# Design review: a helical minibinder against SdhE

A tyrosine projecting from a helix was the landmark of this site on the FAD assembly factor SdhE from Candidatus Pelagibacteraceae. Basic side chains flanked it, and a loop containing another tyrosine and a glycine followed close behind. All structures and binding outcomes described here were predicted by computation, not measured.

Target sequence: MDSNRQNLINKIKYRAQYRGTKEMDLFVYKFVNEIVENLNLEELEDLNKLINLGDEELIKISESKDNQNLSKVIIKLREFKEKY

Starting binder: SNIPYENFTPEQKKKYKNIGEKQRKAARRYYKLSRMVRSGKASKKDVRYLMDKLEKFINKLIKMAEEDPAYEIPLEAAEMLRKRLKELRKKLNQ

Folding the sequences together gives this model.
Amino acid sequence: MDSNRQNLINKIKYRAQYRGTKEMDLFVYKFVNEIVENLNLEELEDLNKLINLGDEELIKISESKDNQNLSKVIIKLREFKEKY
Amino acid sequence: SNIPYENFTPEQKKKYKNIGEKQRKAARRYYKLSRMVRSGKASKKDVRYLMDKLEKFINKLIKMAEEDPAYEIPLEAAEMLRKRLKELRKKLNQ
Repeated sequence: MDSNRQNLINKIKYRAQYRGTKEMDLFVYKFVNEIVENLNLEELEDLNKLINLGDEELIKISESKDNQNLSKVIIKLREFKEKY
Repeated sequence: SNIPYENFTPEQKKKYKNIGEKQRKAARRYYKLSRMVRSGKASKKDVRYLMDKLEKFINKLIKMAEEDPAYEIPLEAAEMLRKRLKELRKKLNQ
């Protein structure tokens, strides 16, 4: 349902924008804005869980080289981090 | 209440932005407190005082967000931060 999807996107953007440090606000907000329009509902739920982690855990995941159980959003996070 | 931002009145947009800025300030103070708890260098009395002040700030933010269904997303964000502060307080008391 389009309204449910848009509401989840809006929630994800808000939580990315108001994290508390300028560096993390900018990093996460740019990441989210690059990918949200290309994700289905299941992938958006994965993204929401990912960005609701604390900043320290999110950075750890973005720098990890562990190739087991990678979701699409984690792959995209690593790719975004490399070019950022 | 899933009211789209484009349907907000000018008053709602102004308050929504104000709530967002307060959320950012609260989050910054939370992470500062988190670092103080992790380091263990500051006195527990001082840390509890700052936690109490932040909790009051977050509670006021929650009340602001509760005034209008349009602010459901900000409300959820502020409530999550309050939960994180509660968990941090438990860690301090360990």

The landmark, target Tyr14, lay against Tyr16 on the binder's first helix and Ile73, Pro74 and Ala77 on its third. Each candidate was made from the best design so far, called the template, and compared with it.

## 1. Glu21Leu

The swap Glu21Leu, in the first helix, left the ranking about level. Glutamate had only grazed target Tyr18, and leucine did the same, so the hydrophobic side chain found no new packing. The template stayed as it was.

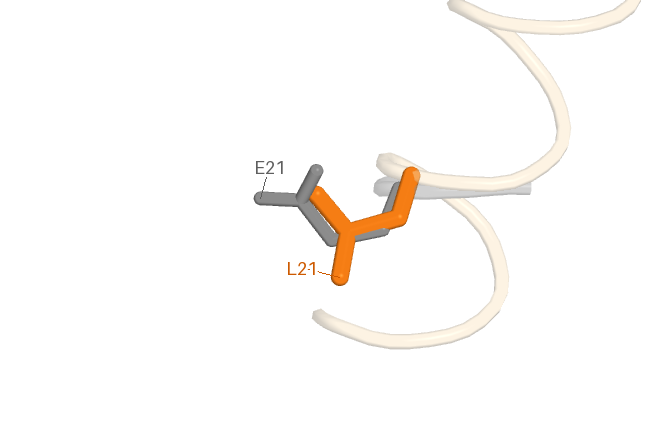
Glu21Leu is shown with the old side chain gray and the new one orange; target residues, blue in the close-ups, were too distant to draw here. Each close-up shows one of several predicted models, with close polar atoms joined by dashes; the text goes by what most predictions agree on, which may be fewer bonds.

## 2. Asn2Ser, Tyr16Phe and Pro74Gln

Combining Asn2Ser, Tyr16Phe and Pro74Gln gave a candidate that ranked worse and was dropped. In the template, the binder's loop residue Asn2 had rested on target Asn7, while Tyr16 and Pro74 met target Tyr14. The candidate could not be placed reliably on the target. Disturbed packing around Tyr14 was a plausible cause, but no swap could be blamed individually.

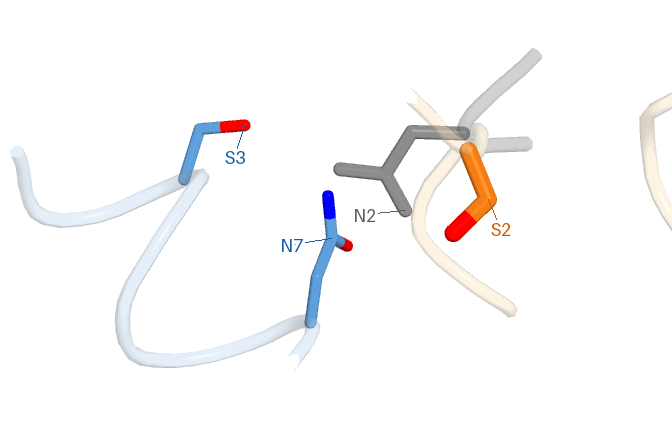
Asn2Ser is shown beside target Ser3 and Asn7.

## 3. Ile19Val

With Ile19Val in the first helix, predicted affinity was essentially unchanged, and the swap was not kept. Both hydrophobic side chains only brushed target Tyr14. Binder Arg28 traded its hydrogen bond to the target Gly20 backbone for a salt bridge with target Asp25, and binder Tyr31 settled against Gly20, with no evident net benefit.

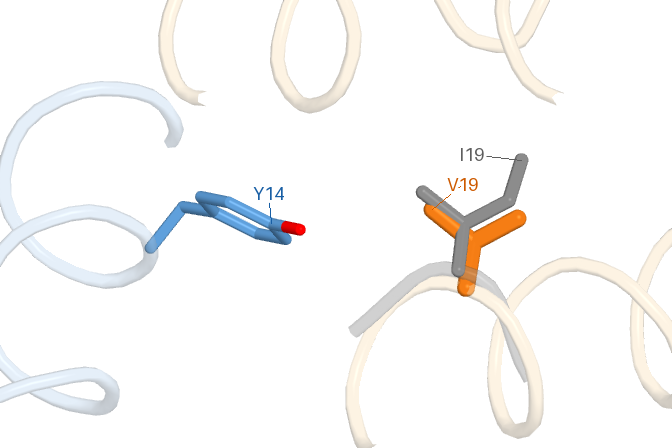
Ile19Val appears next to target Tyr14.

## 4. Glu76Ala

Glu76Ala, in the third helix, ranked worse and was set aside. Glutamate had formed salt bridges with target Lys11 and Arg15, which alanine could not supply, and the prediction gave no dependable binding arrangement. Charge pairing with this basic patch probably helped position the helix in this template.

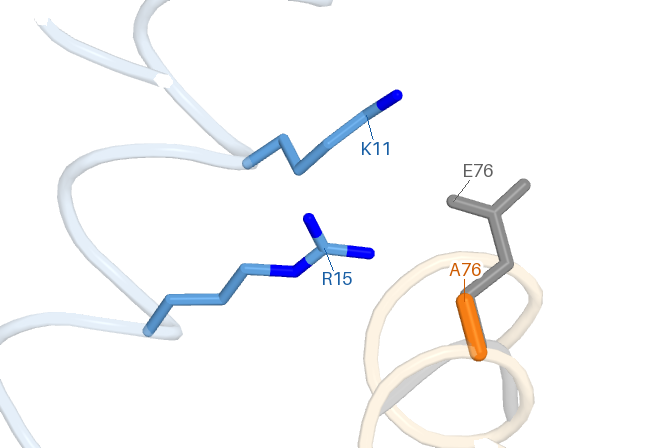
Glu76Ala is laid onto the earlier design's pose, with target Lys11 and Arg15.

## 5. Ala27Asn

After the swap Ala27Asn, predicted affinity rose, and the candidate became the template. Alanine, on the first helix, had scarcely reached the target loop of Tyr18, Arg19 and Gly20. Asparagine hydrogen-bonded to the backbone of Tyr18 and Arg19 and lay against Arg19. Loops often leave backbone groups free for a partner, and the short amide seemed well sized to reach them.

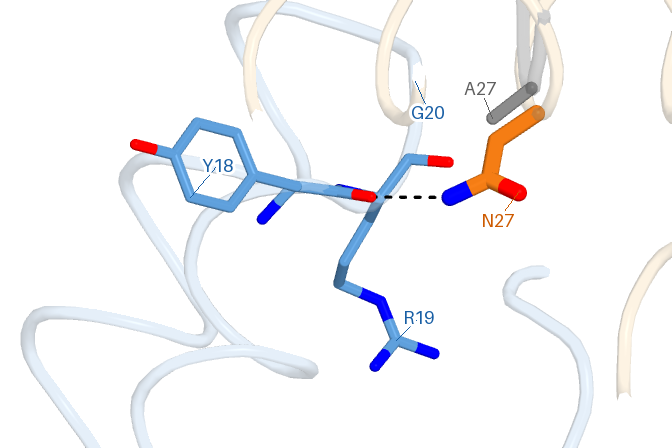
Ala27Asn is shown with target Tyr18, Arg19 and Gly20.

## 6. Ile19Asp

The Ile19Asp candidate ranked far worse and was discarded. Aspartate, like isoleucine, made only glancing contact with target Tyr14. However, binder Asn27 lost its hydrogen bond and packing with target Arg19, and binder Arg24 came away from target Gly20. New contacts from binder Tyr31, Arg35 and Arg84 did not compensate. Since valine had been tolerated, position 19 probably needed a hydrophobic side chain to keep the first helix seated.

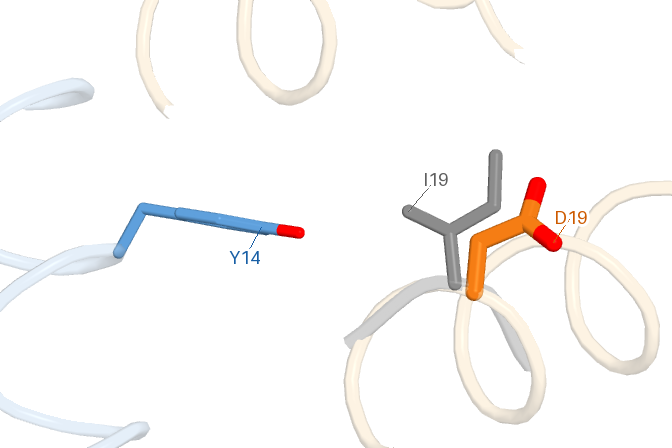
Ile19Asp is drawn alongside target Tyr14.

## 7. Tyr31Phe

Tyr31Phe, further along the first helix, ranked better and was carried forward. Tyrosine had leaned on target Asp55, whereas phenylalanine lay against target Leu53 and Gly54. Removing the hydroxyl apparently let the ring settle on a less polar surface. The gain came even though binder Asn27 lost its hydrogen bond to the target Arg19 backbone in this model.

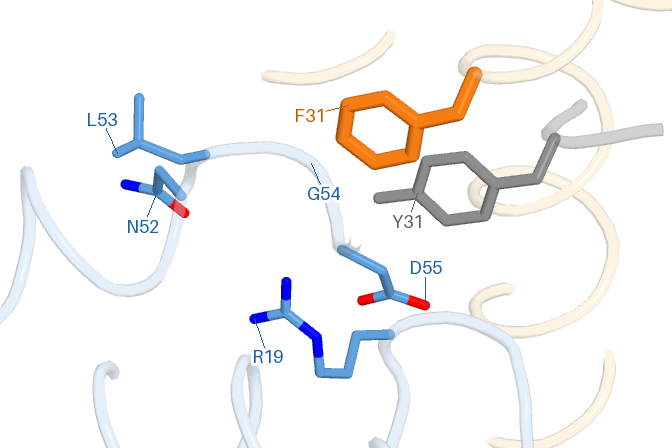
Tyr31Phe is shown among target Arg19, Asn52, Leu53, Gly54 and Asp55.

## 8. Gln23Asp

With Gln23Asp, predicted affinity rose, and the swap joined the template. Glutamine, on the first helix, had rested against target Tyr18. The shorter aspartate instead touched target Tyr14 and hydrogen-bonded to it, a likely benefit because carboxylates pair well with tyrosine hydroxyls. Binder Arg24 also took over from Arg28 in bonding to the target Gly20 backbone, while binder Arg38 lost its salt bridge to target Glu56.

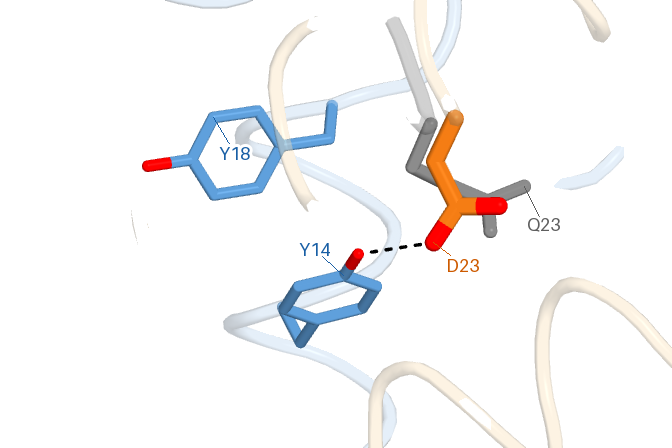
Gln23Asp appears with target Tyr14 and Tyr18.

## 9. Glu79Gln

Glu79Gln, in the third helix, ranked worse, so the template kept its glutamate. Neither side chain engaged the target consistently, and the contacts did not explain the decline.

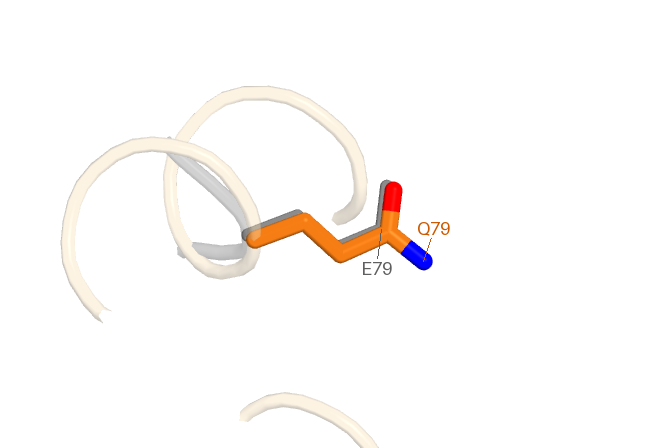
Glu79Gln is shown with no target residue near enough to draw.

## 10. Asn2Leu, Arg35Lys and Met80Asp

Together, Asn2Leu, Arg35Lys and Met80Asp ranked better, and all three entered the template. Leu2 gave up a hydrogen bond to target Asn7 and only skimmed Asn7 and Asn10. On the first helix, Lys35 formed a salt bridge with target Glu56, which arginine had hardly reached. On the third, Asp80 lacked methionine's faint contact with target Asn52 and found no lasting partner. The salt bridge may have contributed, but the swaps were not tested separately.

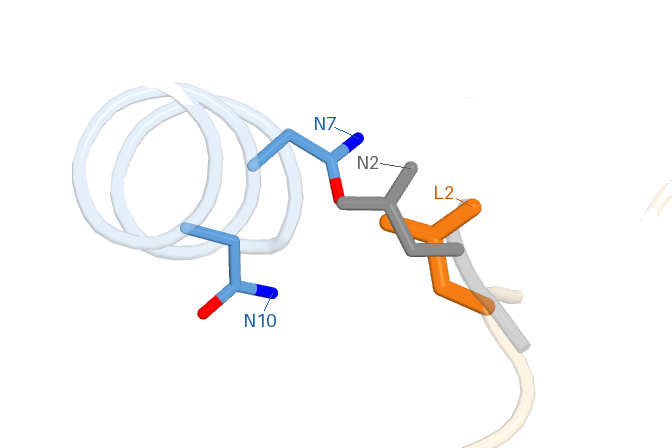
Asn2Leu is shown near target Asn7 and Asn10.

## 11. Lys17Glu

Lys17Glu reversed a charge on the first helix without appreciably moving the ranking, and it was not adopted. Either residue sat at the fringe of target Tyr18. Binder Glu76 gained packing and Asp80 a salt bridge with target Lys11, and binder Arg84 nestled against target Asn52, yet these additions brought no predicted advantage.

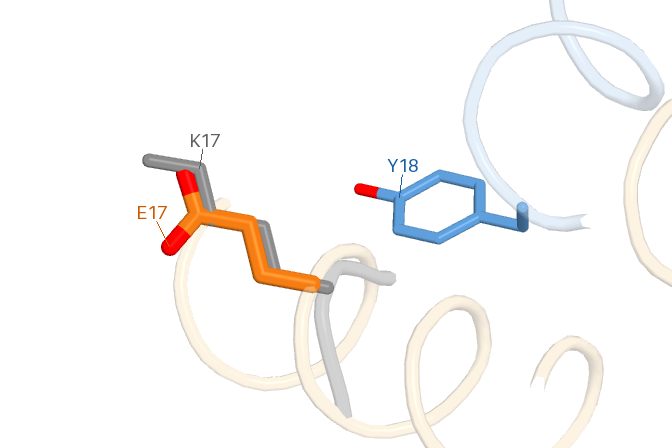
Lys17Glu is drawn beside target Tyr18.

## 12. Phe31Tyr, Lys35Arg and Pro74Phe

When Phe31Tyr, Lys35Arg and Pro74Phe were combined, predicted affinity fell sharply, and the template stood. Tyr31 still met target Gly54 but lost Leu53, Arg35 kept the salt bridge to target Glu56, and Phe74 remained against target Tyr14.

Elsewhere, binder Arg24 lost its hydrogen bond to the target Gln17 backbone. Binder Asn27 lost both its packing against target Arg19 and its bond to that backbone, which had reappeared in the template. Binder Glu76 and Asp80 gained contacts with the basic patch. The restored hydroxyl or the bulk at position 74 may have unsettled the fit along the loop, though their effects could not be separated.

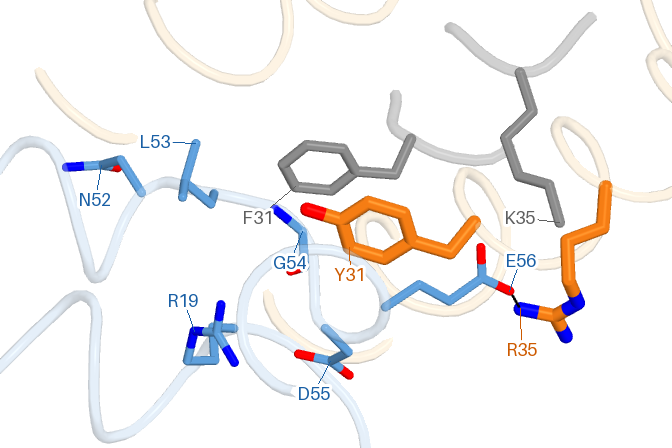
Phe31Tyr and Lys35Arg are shown with target Arg19 and the stretch from Asn52 to Glu56.

## 13. Tyr30Phe

Tyr30Phe ranked about the same as the template and was not retained. Neither ring at this first-helix position held a stable contact with the target. Removing a hydroxyl had helped at neighbouring position 31, presumably because that ring lay in the interface.

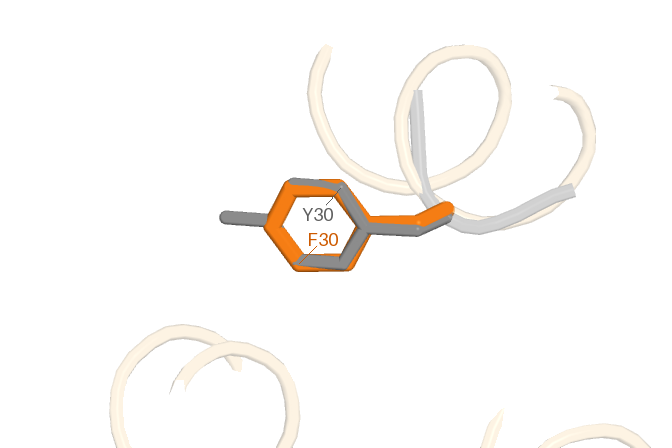
Tyr30Phe appears without target residues, none being close enough to draw.

## 14. Lys17Leu, Glu21Gln and Lys35Asp

The candidate carrying Lys17Leu, Glu21Gln and Lys35Asp ranked far worse and was rejected. Positions 17 and 21 stayed at the margin of target Tyr18, with the latter losing a light touch on target Lys22. Asp35 lost the salt bridge to target Glu56, and binder Asp23 lost its hydrogen bond to target Tyr14. Binder Phe31 and Asp80 gained contacts with target Asn52 and Lys11, respectively. Placing an acid near Glu56 was a reasonable suspect, although no candidate isolated it.

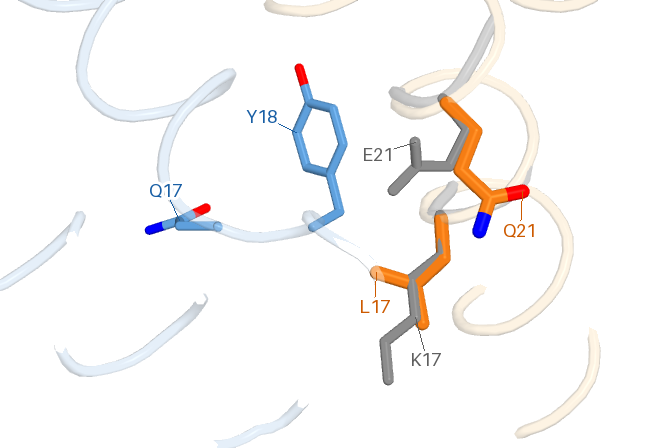
Glu21Gln and Lys17Leu are shown with target Gln17 and Tyr18, the old binder laid onto the new pose.

## 15. Met51Ile

With Met51Ile in the second helix, predicted affinity fell steeply, so methionine stayed. Neither residue had a persistent target contact, but the binder shifted on the target, and its Arg24 lost the hydrogen bond to the target Gly20 backbone. Replacing flexible methionine with branched isoleucine may have altered the packing between the binder's own helices.

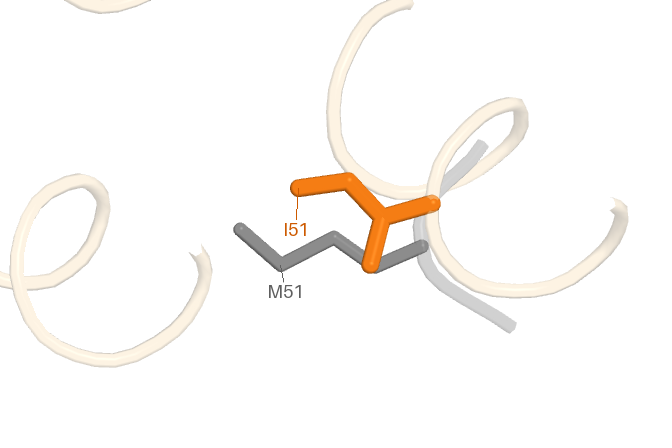
Met51Ile is shown with no target residue within drawing distance.

## 16. Arg24Leu

Arg24Leu, in the first helix, ranked far worse and was not kept. Arginine had hydrogen-bonded to the target backbone at Gln17 and Gly20, lain along Tyr18, Gly20 and Lys22, and formed a salt bridge with Asp25. Leucine retained only the Tyr18 contact.

The losses spread along the helix: binder Asp23 lost a salt bridge to target Arg15, Asn27 its bond to target Arg19, and Phe31 its contact with target Leu53, although binder Asp80 now paired with Arg15. Arginine's reach, charge and hydrogen-bond donors appeared to anchor this whole face.

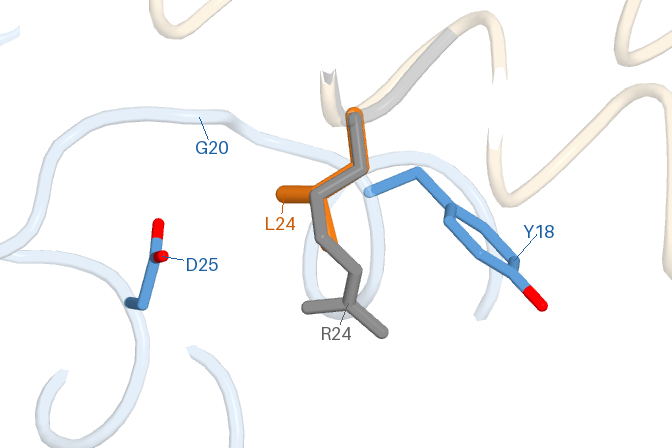
Arg24Leu is shown with target Tyr18, Gly20 and Asp25, the old binder laid onto the new pose.

## The final design

The best design was candidate 10, carrying Asn2Leu, Gln23Asp, Ala27Asn, Tyr31Phe, Arg35Lys and Met80Asp. It ranked far better than the starting binder, and its interface was predicted with confidence.

Final sequence: SLIPYENFTPEQKKKYKNIGEKDRKANRRYFKLSKMVRSGKASKKDVRYLMDKLEKFINKLIKMAEEDPAYEIPLEAAEDLRKRLKELRKKLNQ

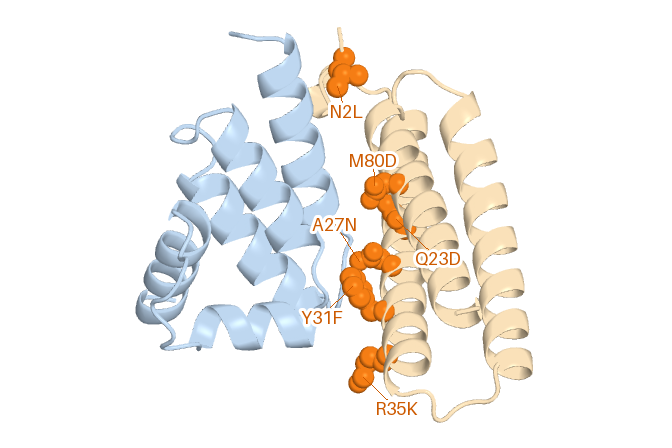
The final complex is shown with the target pale blue, the binder pale orange and the side chains that differ from the start as orange spheres.

## What the predictions favored

The predictions favored a first helix that met the target's Gln17 to Gly20 backbone with polar side chains: arginine at binder position 24, which also reached target Asp25, and asparagine at 27. They preferred aspartate at 23 for target Tyr14 and Arg15, and phenylalanine at 31 for target Leu53 and Gly54. A positive charge at 35 appeared to suit target Glu56, though that evidence came only from combined swaps.

Binder Tyr16, Ile73, Pro74 and Ala77 supplied largely nonpolar packing around target Tyr14, and binder Arg84 bonded to the target Asn52 backbone. None of these was tested alone, but both candidates that replaced Pro74 ranked worse.

The predictions argued against leucine at 24, removing the acids at 76 or 79 and, less certainly, an acid at 35. They also favored keeping a hydrophobic residue at 19 and methionine at 51, where swaps caused large falls in predicted affinity despite little or no contact with the target.